A nanobody against a bacterial nuclease A inhibitor-like protein

The surface that this nanobody covers on the bacterial nuclease A inhibitor-like protein is made of loops and neighboring stretches of helix, mixing aromatic, aliphatic and acidic side chains. All structures and binding outcomes here come from computation, and none has been measured.

Target sequence: MNGIDQLKKSSEGLLWISEANYPFEIFTWDNTDILTSALVLKRAGYPPDTPIEVQTLDQFFAPATTEEDWHNEAEKAQVKQYQALEQTLSDCLTDIQVYRLGSTTIDIYIAGKTAEGTVAGLSTKVVET

Starting nanobody: QVQLVETGGGLVQPGGSLKLSCAASGSTSSIYPMGWYRQAPGKQRELVATMNTEGGINSEDSVKGRFTISRDNAKNTVYLQMNSLKPEDTAVYYCNAVLDFMGTERYWGQGTQVTVSS

Computed backbone of the complex, before any changes:
């Protein structure tokens, strides 16, 4: 099972939770371009002057992978699912960065490099008012 | 939006008791985690006790056996019964409610001062 198949299995059925919940989608970019904010904007179909922020994988996942004092058993199990997804991303991709495109309904690209050197990862959406 | 109002703080002698109340308003329906945190001068805010949506309790070891958290869901009110109070319990006590799994929609009351002193 290749790294993309592992990402698909780990993300299947899981939603990123914000003001609206969105699934994770696989992306692969079949070129050898260097991973940059400009590349992400271009591939996502955004104008080059679109607001974009970058954060680490740990920063993005921290709210979802941290067990809290007030979590019930179902929520603790969900934390384990997010922890497994973050680990799969780290196992399958190198040089991972999380790109946040736009405002209000923010497109998220969790992007890194495969063993073959291509850019791939997961995308989702975050709604912030 | 949820608004939290704490009452019941005050000055008490060591060994005494206090009961804190926190009434929540502005939320329309669901039972959500609520709890108590405290902050002494120059220290970080720390957990005292929380109650999750299912009534499960998590409390700090130093208060177990002395403090009891309870909730009246009909009134959207959480209580903290504080017995055998010690000077080290002196702090501002804050009520907290968390409306989402990731803790991004979290509300705090203004706090109520508890002072344990001769």
């Amino acid at each position: 099972m290749n790294g993309i198949d592992q990402l698909k299995k780990s993300s299947e059925g899981l939603l990123w939770i914000s003001e609206a919940n969105y699934p994770f989608e696989i992306f692969t970019w079949d070129n050898t371009d260097i991973l940059t904010s400009a590349l992400v904007l271009k591939r996502a179909g955004y104008p080059p002057d679109t607001p974009i922020e970058v954060q680490t994988l740990d920063q993005f996942f921290a709210p979802a992978t941290t067990e809290e004092d007030w979590h019930n058993e179902a929520e603790k199990a969900q934390v384990k699912q997010y922890q497994a997804l973050e680990q799969t991303l780290s196992d399958c991709l190198t040089d991972i960065q999380v790109y946040r495109l736009g405002s209000t309904t923010i497109d998220i690209y969790i992007a890194g490099k495969t063993a073959e050197g291509t850019v791939a990862g997961l995308s989702t959406k975050v709604v912030e008012t | 939006q949820v608004q939290l109002v704490e009452t019941g703080g005050g000055l008490v002698q060591p060994g005494g008791s206090l009961k804190l109340s926190c009434a929540a308003s502005g939320s329309t329906s669901s039972i959500y985690p609520m709890g108590w945190y405290r902050q002494a001068p120059g220290k970080q805010r720390e957990l005292v006790a929380t109650m999750n949506t299912e009534g499960g309790i998590n409390s700090e070891d130093s208060v177990k056996g002395r403090f009891t958290i309870s909730r009246d869901n009909a009134k959207n009110t959480v209580y903290l019964q504080m017995n055998s109070l010690k000077p080290e319990d002196t702090a501002v006590y804050y009520c907290n409610a968390v409306l989402d799994f990731m803790g991004t929609e979290r509300y705090w009351g203004q706090g109520t001062q508890v002072t344990v002193s001769s």

Residues are numbered sequentially along each chain, without an antibody numbering scheme. The covered surface includes the target's loop residues W16 to S18 and E68 to N72, and its helical residues P63, A64, E75, Q78, V79 and Y82. Every substitution is made in the nanobody and judged against the current lead, initially the starting design.

Trial 1. In CDR3, M102 rests against the target's W16, I17, P63 and A64, while T104 has no lasting contact. What follows from M to F at position 102 together with T to R at position 104?

Result: Predicted affinity rises sharply, and this variant becomes the current lead. F102 keeps the methionine's partners and adds target Y82, while R104 hydrogen bonds to the target's I17 backbone. Elsewhere, binder Y32 and Y37 gain hydrogen bonds to target E75 and D69, and binder F101 loses its backbone bond to target H71. The ring plausibly fills its hydrophobic patch better, but neither substitution can be credited alone.

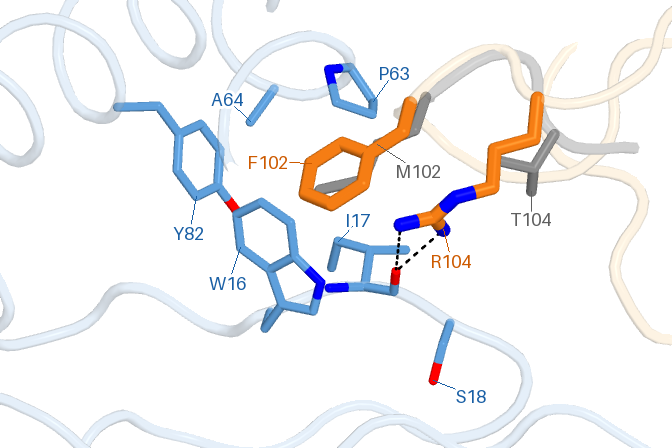
M to F at 102 and T to R at 104, with old side chains gray, new ones orange and target residues, including W16, I17 and Y82, blue. The close-ups each come from a single predicted structure, whose polar contacts are dashed; the text goes by what most predictions agree on, which may be fewer bonds.

Trial 2. The binder's F102 touches target W16, I17, P63, A64 and Y82. How does F to L at position 102 fare?

Result: The substitution is predicted to destabilize the complex greatly, and no reliable binding geometry emerges. Leucine is hydrophobic too, so the ring's size and flat shape probably matter.

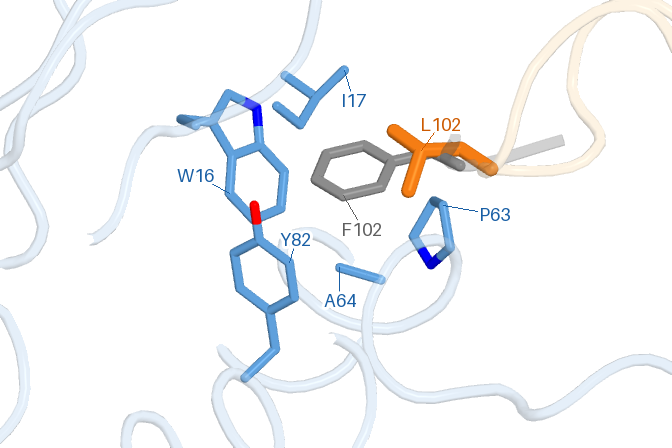
F to L at 102, among target W16, I17, P63, A64 and Y82.

Trial 3. In CDR3, D100 lies against target I17, and F102 occupies the hydrophobic patch. What happens with D to S at position 100 and F to E at position 102?

Result: Predicted affinity falls steeply, and the nanobody cannot be placed with confidence. Burying a carboxylate among nonpolar groups would be costly, though the serine may share responsibility.

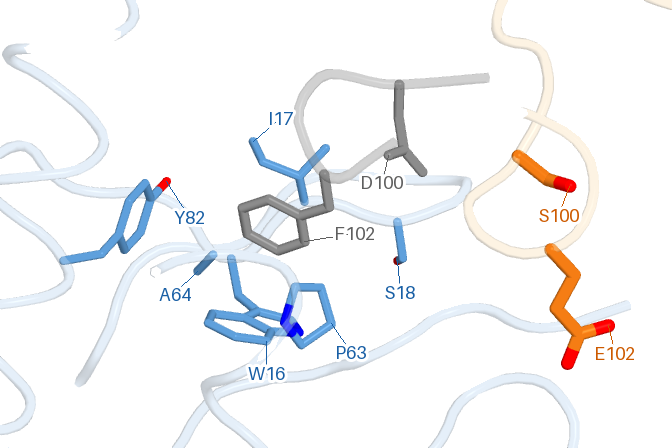
F to E at 102 and D to S at 100, laid onto the earlier design's pose near target W16, I17 and Y82.

Trial 4. The ring of binder F102 spans the patch from target W16 to Y82. What does F to V at position 102 do?

Result: There is a large fall in predicted affinity, with no dependable model of the complex. Short, branched valine probably leaves much of the patch unfilled.

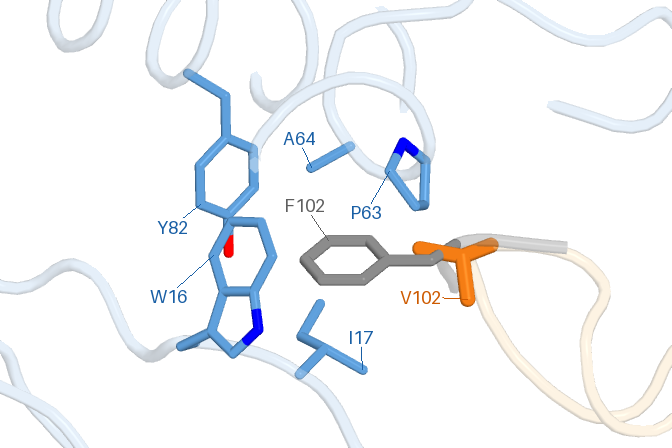
F to V at 102, with target W16, I17, P63, A64 and Y82.

Trial 5. The binder's D100 touches only target I17. What is the effect of D to G at position 100?

Result: This is predicted to destabilize the complex severely, leaving the binding arrangement uncertain. The lost contact hardly explains so much. Glycine may loosen the loop that presents the binder's F101 and F102.

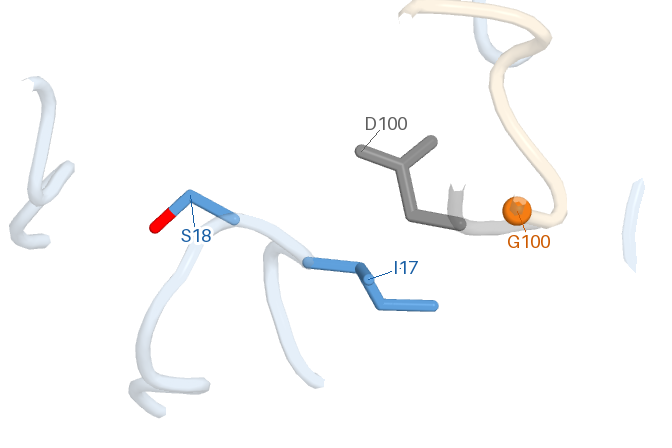
D to G at 100, beside target I17 and S18.

Trial 6. In CDR2, N58 hydrogen bonds to the target backbone at D69, W70 and H71, and lies against W70, H71 and N72. How does N to Y at position 58 compare?

Result: Predicted affinity falls heavily, and the model settles on no trustworthy placement. A compact amide can both donate and accept backbone hydrogen bonds, an arrangement that bulky tyrosine probably cannot reproduce.

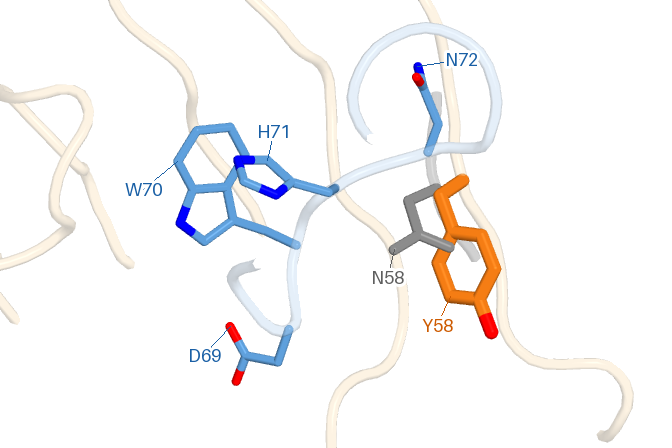
N to Y at 58, laid onto the earlier design's pose beside target D69 to N72.

Trial 7. The binder's T50, in CDR2, touches target W70, and its D100 touches target I17. What comes of T to Q at position 50 with D to N at position 100?

Result: The pair is predicted to destabilize the complex strongly, and its geometry is unresolved. Glutamine may crowd the tryptophan, or the aspartate's charge may help shape CDR3. This trial cannot separate the two.

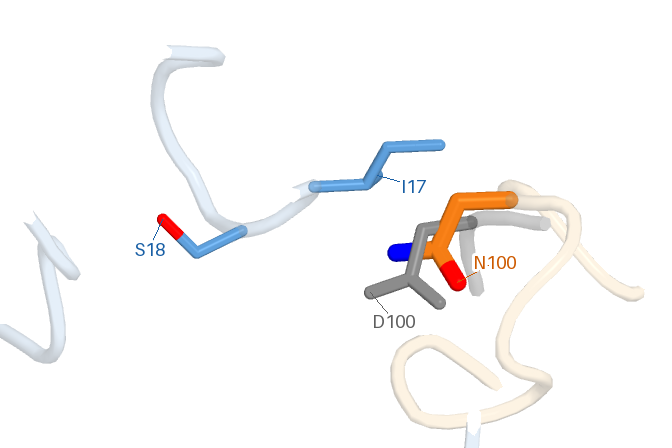
D to N at 100, near target I17 and S18.

Trial 8. Binder N58 bonds to the target's backbone around W70, and binder F102 covers the patch by target W16. What about N to Y at position 58 with F to R at position 102?

Result: Predicted affinity falls a long way, without a credible docked structure. The tyrosine causes a large fall on its own, so little can be concluded about arginine, although a charge seems ill suited to this patch.

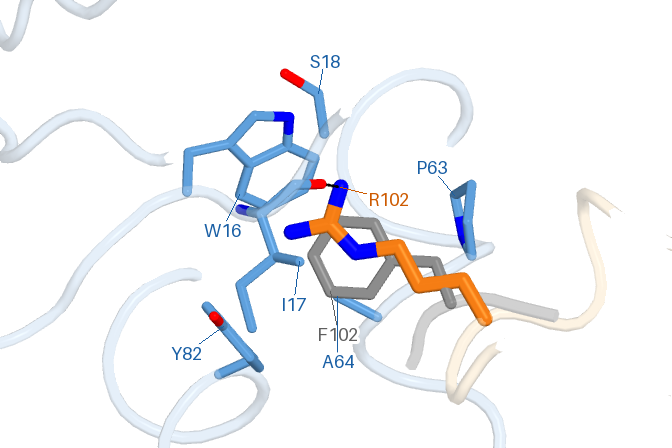
F to R at 102, with target W16, I17, P63, A64 and Y82.

Trial 9. In CDR2, N52 hydrogen bonds to target E75. What changes with N to H at position 52?

Result: Predicted affinity falls, though less drastically. H52 keeps the bond and also leans against target E75, and binder F101 regains its backbone bond to target H71. However, binder L47 and N58 lose their hold on target W70, suggesting that the larger ring shifts the fit.

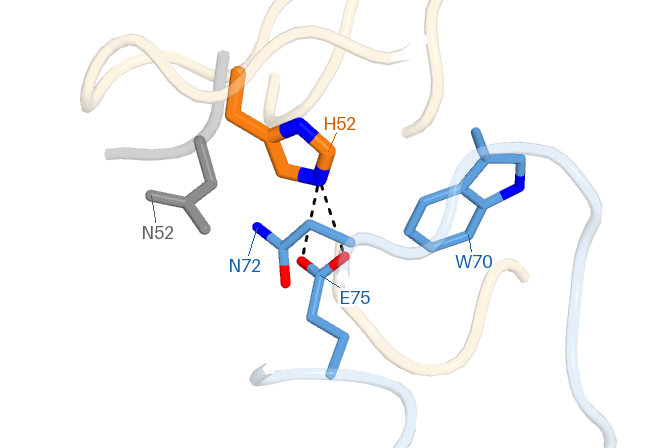
N to H at 52, near target W70, N72 and E75.

Trial 10. The nonpolar ring of binder F102 meets target W16, I17, P63, A64 and Y82. Where does F to Y at position 102 lead?

Result: The added hydroxyl is predicted to destabilize the complex greatly. Y102 hydrogen bonds to the target's I17 backbone but loses target Y82, while binder D100 and F101 part from target I17 and W70, respectively. Accommodating the hydroxyl seems to cost more than its bond returns.

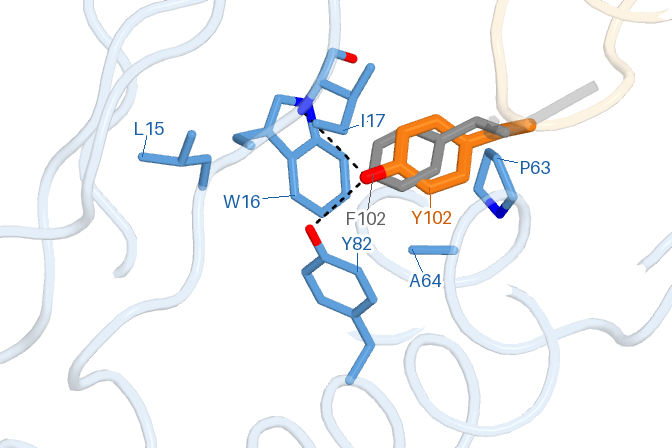
F to Y at 102, among target L15, W16, I17, P63, A64 and Y82.

Trial 11. In CDR1, Y32 lies against target W70 and hydrogen bonds to target E75. How does Y to M at position 32 turn out?

Result: A steep fall in predicted affinity follows. M32 makes no persistent contact, and although CDR2 gains contacts with target N72, framework residue Y37 loses target D69. Tyrosine probably suits this spot because it offers a ring to the tryptophan and a hydroxyl to the glutamate.

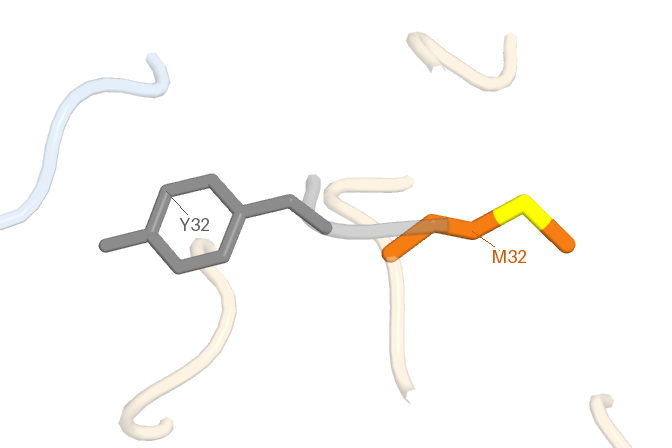
Y to M at 32, with the old binder laid onto the new pose and no target residue close enough to draw.

Trial 12. Also in CDR1, P33 rests against target W70. What does P to V at position 33 bring?

Result: Predicted affinity rises, and the variant becomes the current lead. V33 touches the same tryptophan, while binder N58 loses its bond to that residue's backbone. The contacts do not explain the gain, though valine may fit the ring better or relieve a backbone constraint.

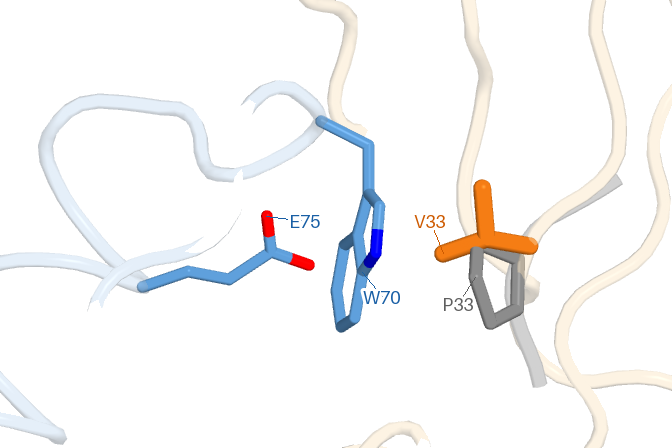
P to V at 33, beside target W70 and E75.

Trial 13. The binder's V33 touches target W70, and R106 in CDR3 forms a salt bridge with target D69. What results from V to I at position 33 and R to H at position 106?

Result: Together they are predicted to destabilize the complex. I33 still meets target W70, but H106 only grazes it, and the salt bridge is gone. Losing that charge pair is a likely cause, although isoleucine's extra bulk may contribute.

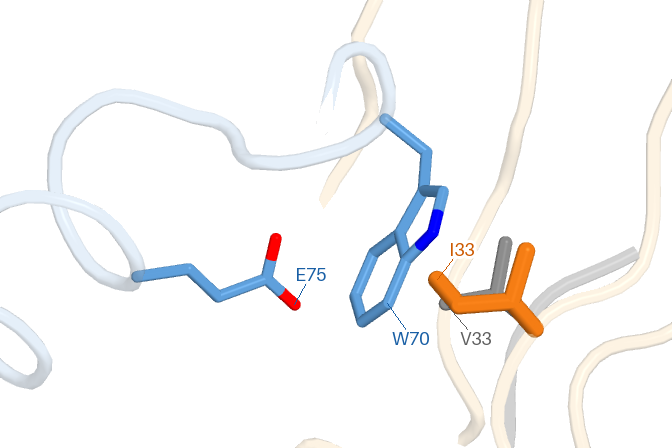
V to I at 33, beside target W70 and E75.

Trial 14. Binder N58 now bonds to the target backbone at D69 and H71, and touches W70, H71 and N72. How does N to Y at position 58 behave in the current lead?

Result: Predicted affinity again falls sharply. Y58 finds no stable partner, and binder L47 and F101 lose target W70. This supports the idea that the loop needs a small hydrogen-bonding group here.

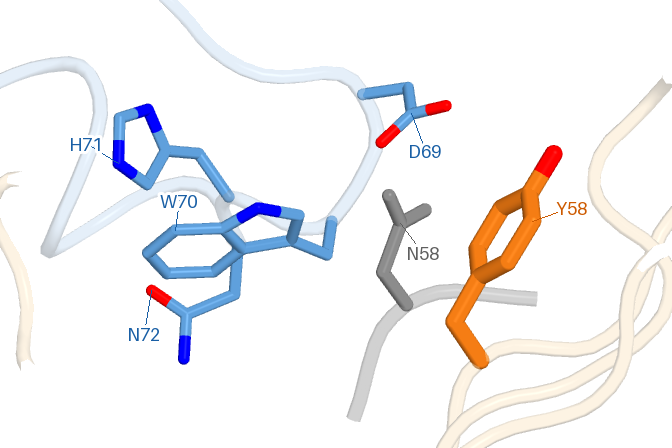
N to Y at 58, alongside target D69, W70, H71 and N72.

Trial 15. Binder F102 still contacts target W16, I17, P63, A64 and Y82. What does F to L at position 102 do with V33 in place?

Result: It is predicted to destabilize the complex substantially. L102 reaches target P63 and A64 but misses W16, I17 and Y82, so leucine appears too small to span the patch.

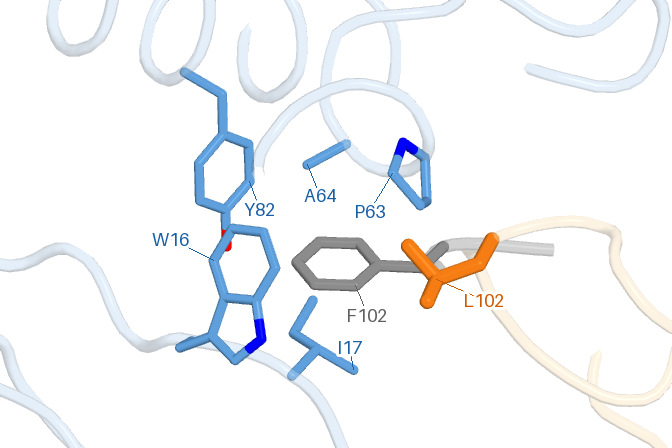
F to L at 102, with target W16, I17, P63, A64 and Y82.

Trial 16. In CDR3, V98 touches target W70, and F101 nestles among target I17, W70, E75, Q78, V79 and Y82. What follows from V to L at position 98 and F to Y at position 101?

Result: Predicted affinity falls greatly, and no convincing binding mode is found. Both side chains grow, and either could crowd the area around the tryptophan.

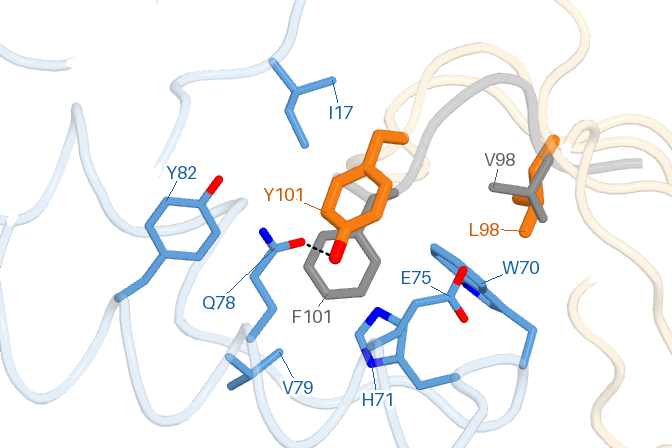
F to Y at 101 and V to L at 98, near target I17, W70, V79 and Y82.

Trial 17. Binder F101 sits between target I17, W70 and the E75 to Y82 helix, while binder R104 bonds to the target's I17 backbone. How do F to Y at position 101 and R to M at position 104 fare?

Result: The combination is predicted to destabilize the complex strongly. Y101 hydrogen bonds to target Q78 but loses W70, V79 and Y82, while M104 trades the backbone bond for contact with target P63. The hydroxyl may pull the ring from its hydrophobic seat, though neither substitution is tested alone.

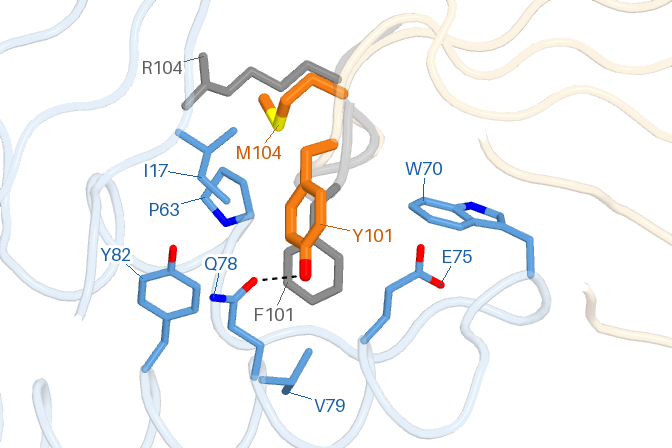
F to Y at 101 and R to M at 104, near target I17, P63, Q78 and Y82.

The best design overall comes from trial 12 and carries P to V at position 33, M to F at position 102 and T to R at position 104. Its predicted affinity is far above the starting design's, and its interface is modelled with confidence.

Final nanobody: QVQLVETGGGLVQPGGSLKLSCAASGSTSSIYVMGWYRQAPGKQRELVATMNTEGGINSEDSVKGRFTISRDNAKNTVYLQMNSLKPEDTAVYYCNAVLDFFGRERYWGQGTQVTVSS

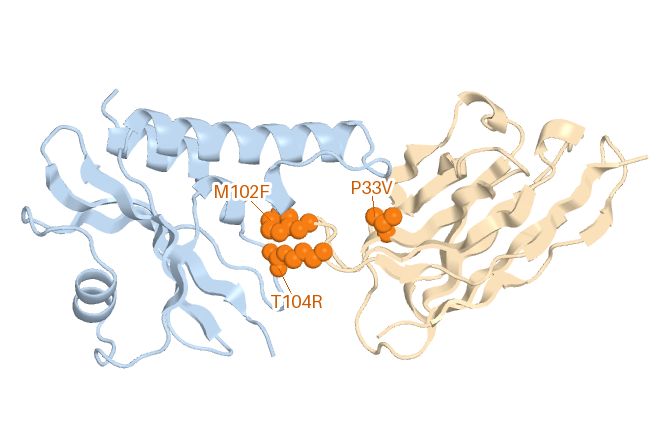
The whole final complex, with the target pale blue, the binder pale orange and side chains that differ from the start as orange spheres.

The predictions favor phenylalanine at binder position 102, spanning the target's W16, I17, P63, A64 and Y82, with another at 101 between target W70 and the adjacent helix. They favor surrounding target W70 with the binder's Y32, V33, L47, T50 and V98. Polar groups complete the modelled interface: binder Y32 and N52 bond to target E75, binder Y37 and R106 engage target D69, and binder N58 and R104 bond to the target's backbone. The support for F101 and both arginines comes from their contacts and from paired substitutions only.

The predictions argue against smaller or more polar side chains at binder position 102, glycine in place of D100, methionine at 32, and rings at 52 or 58. A new hydrogen bond does not appear to make up for disturbed hydrophobic packing on this target.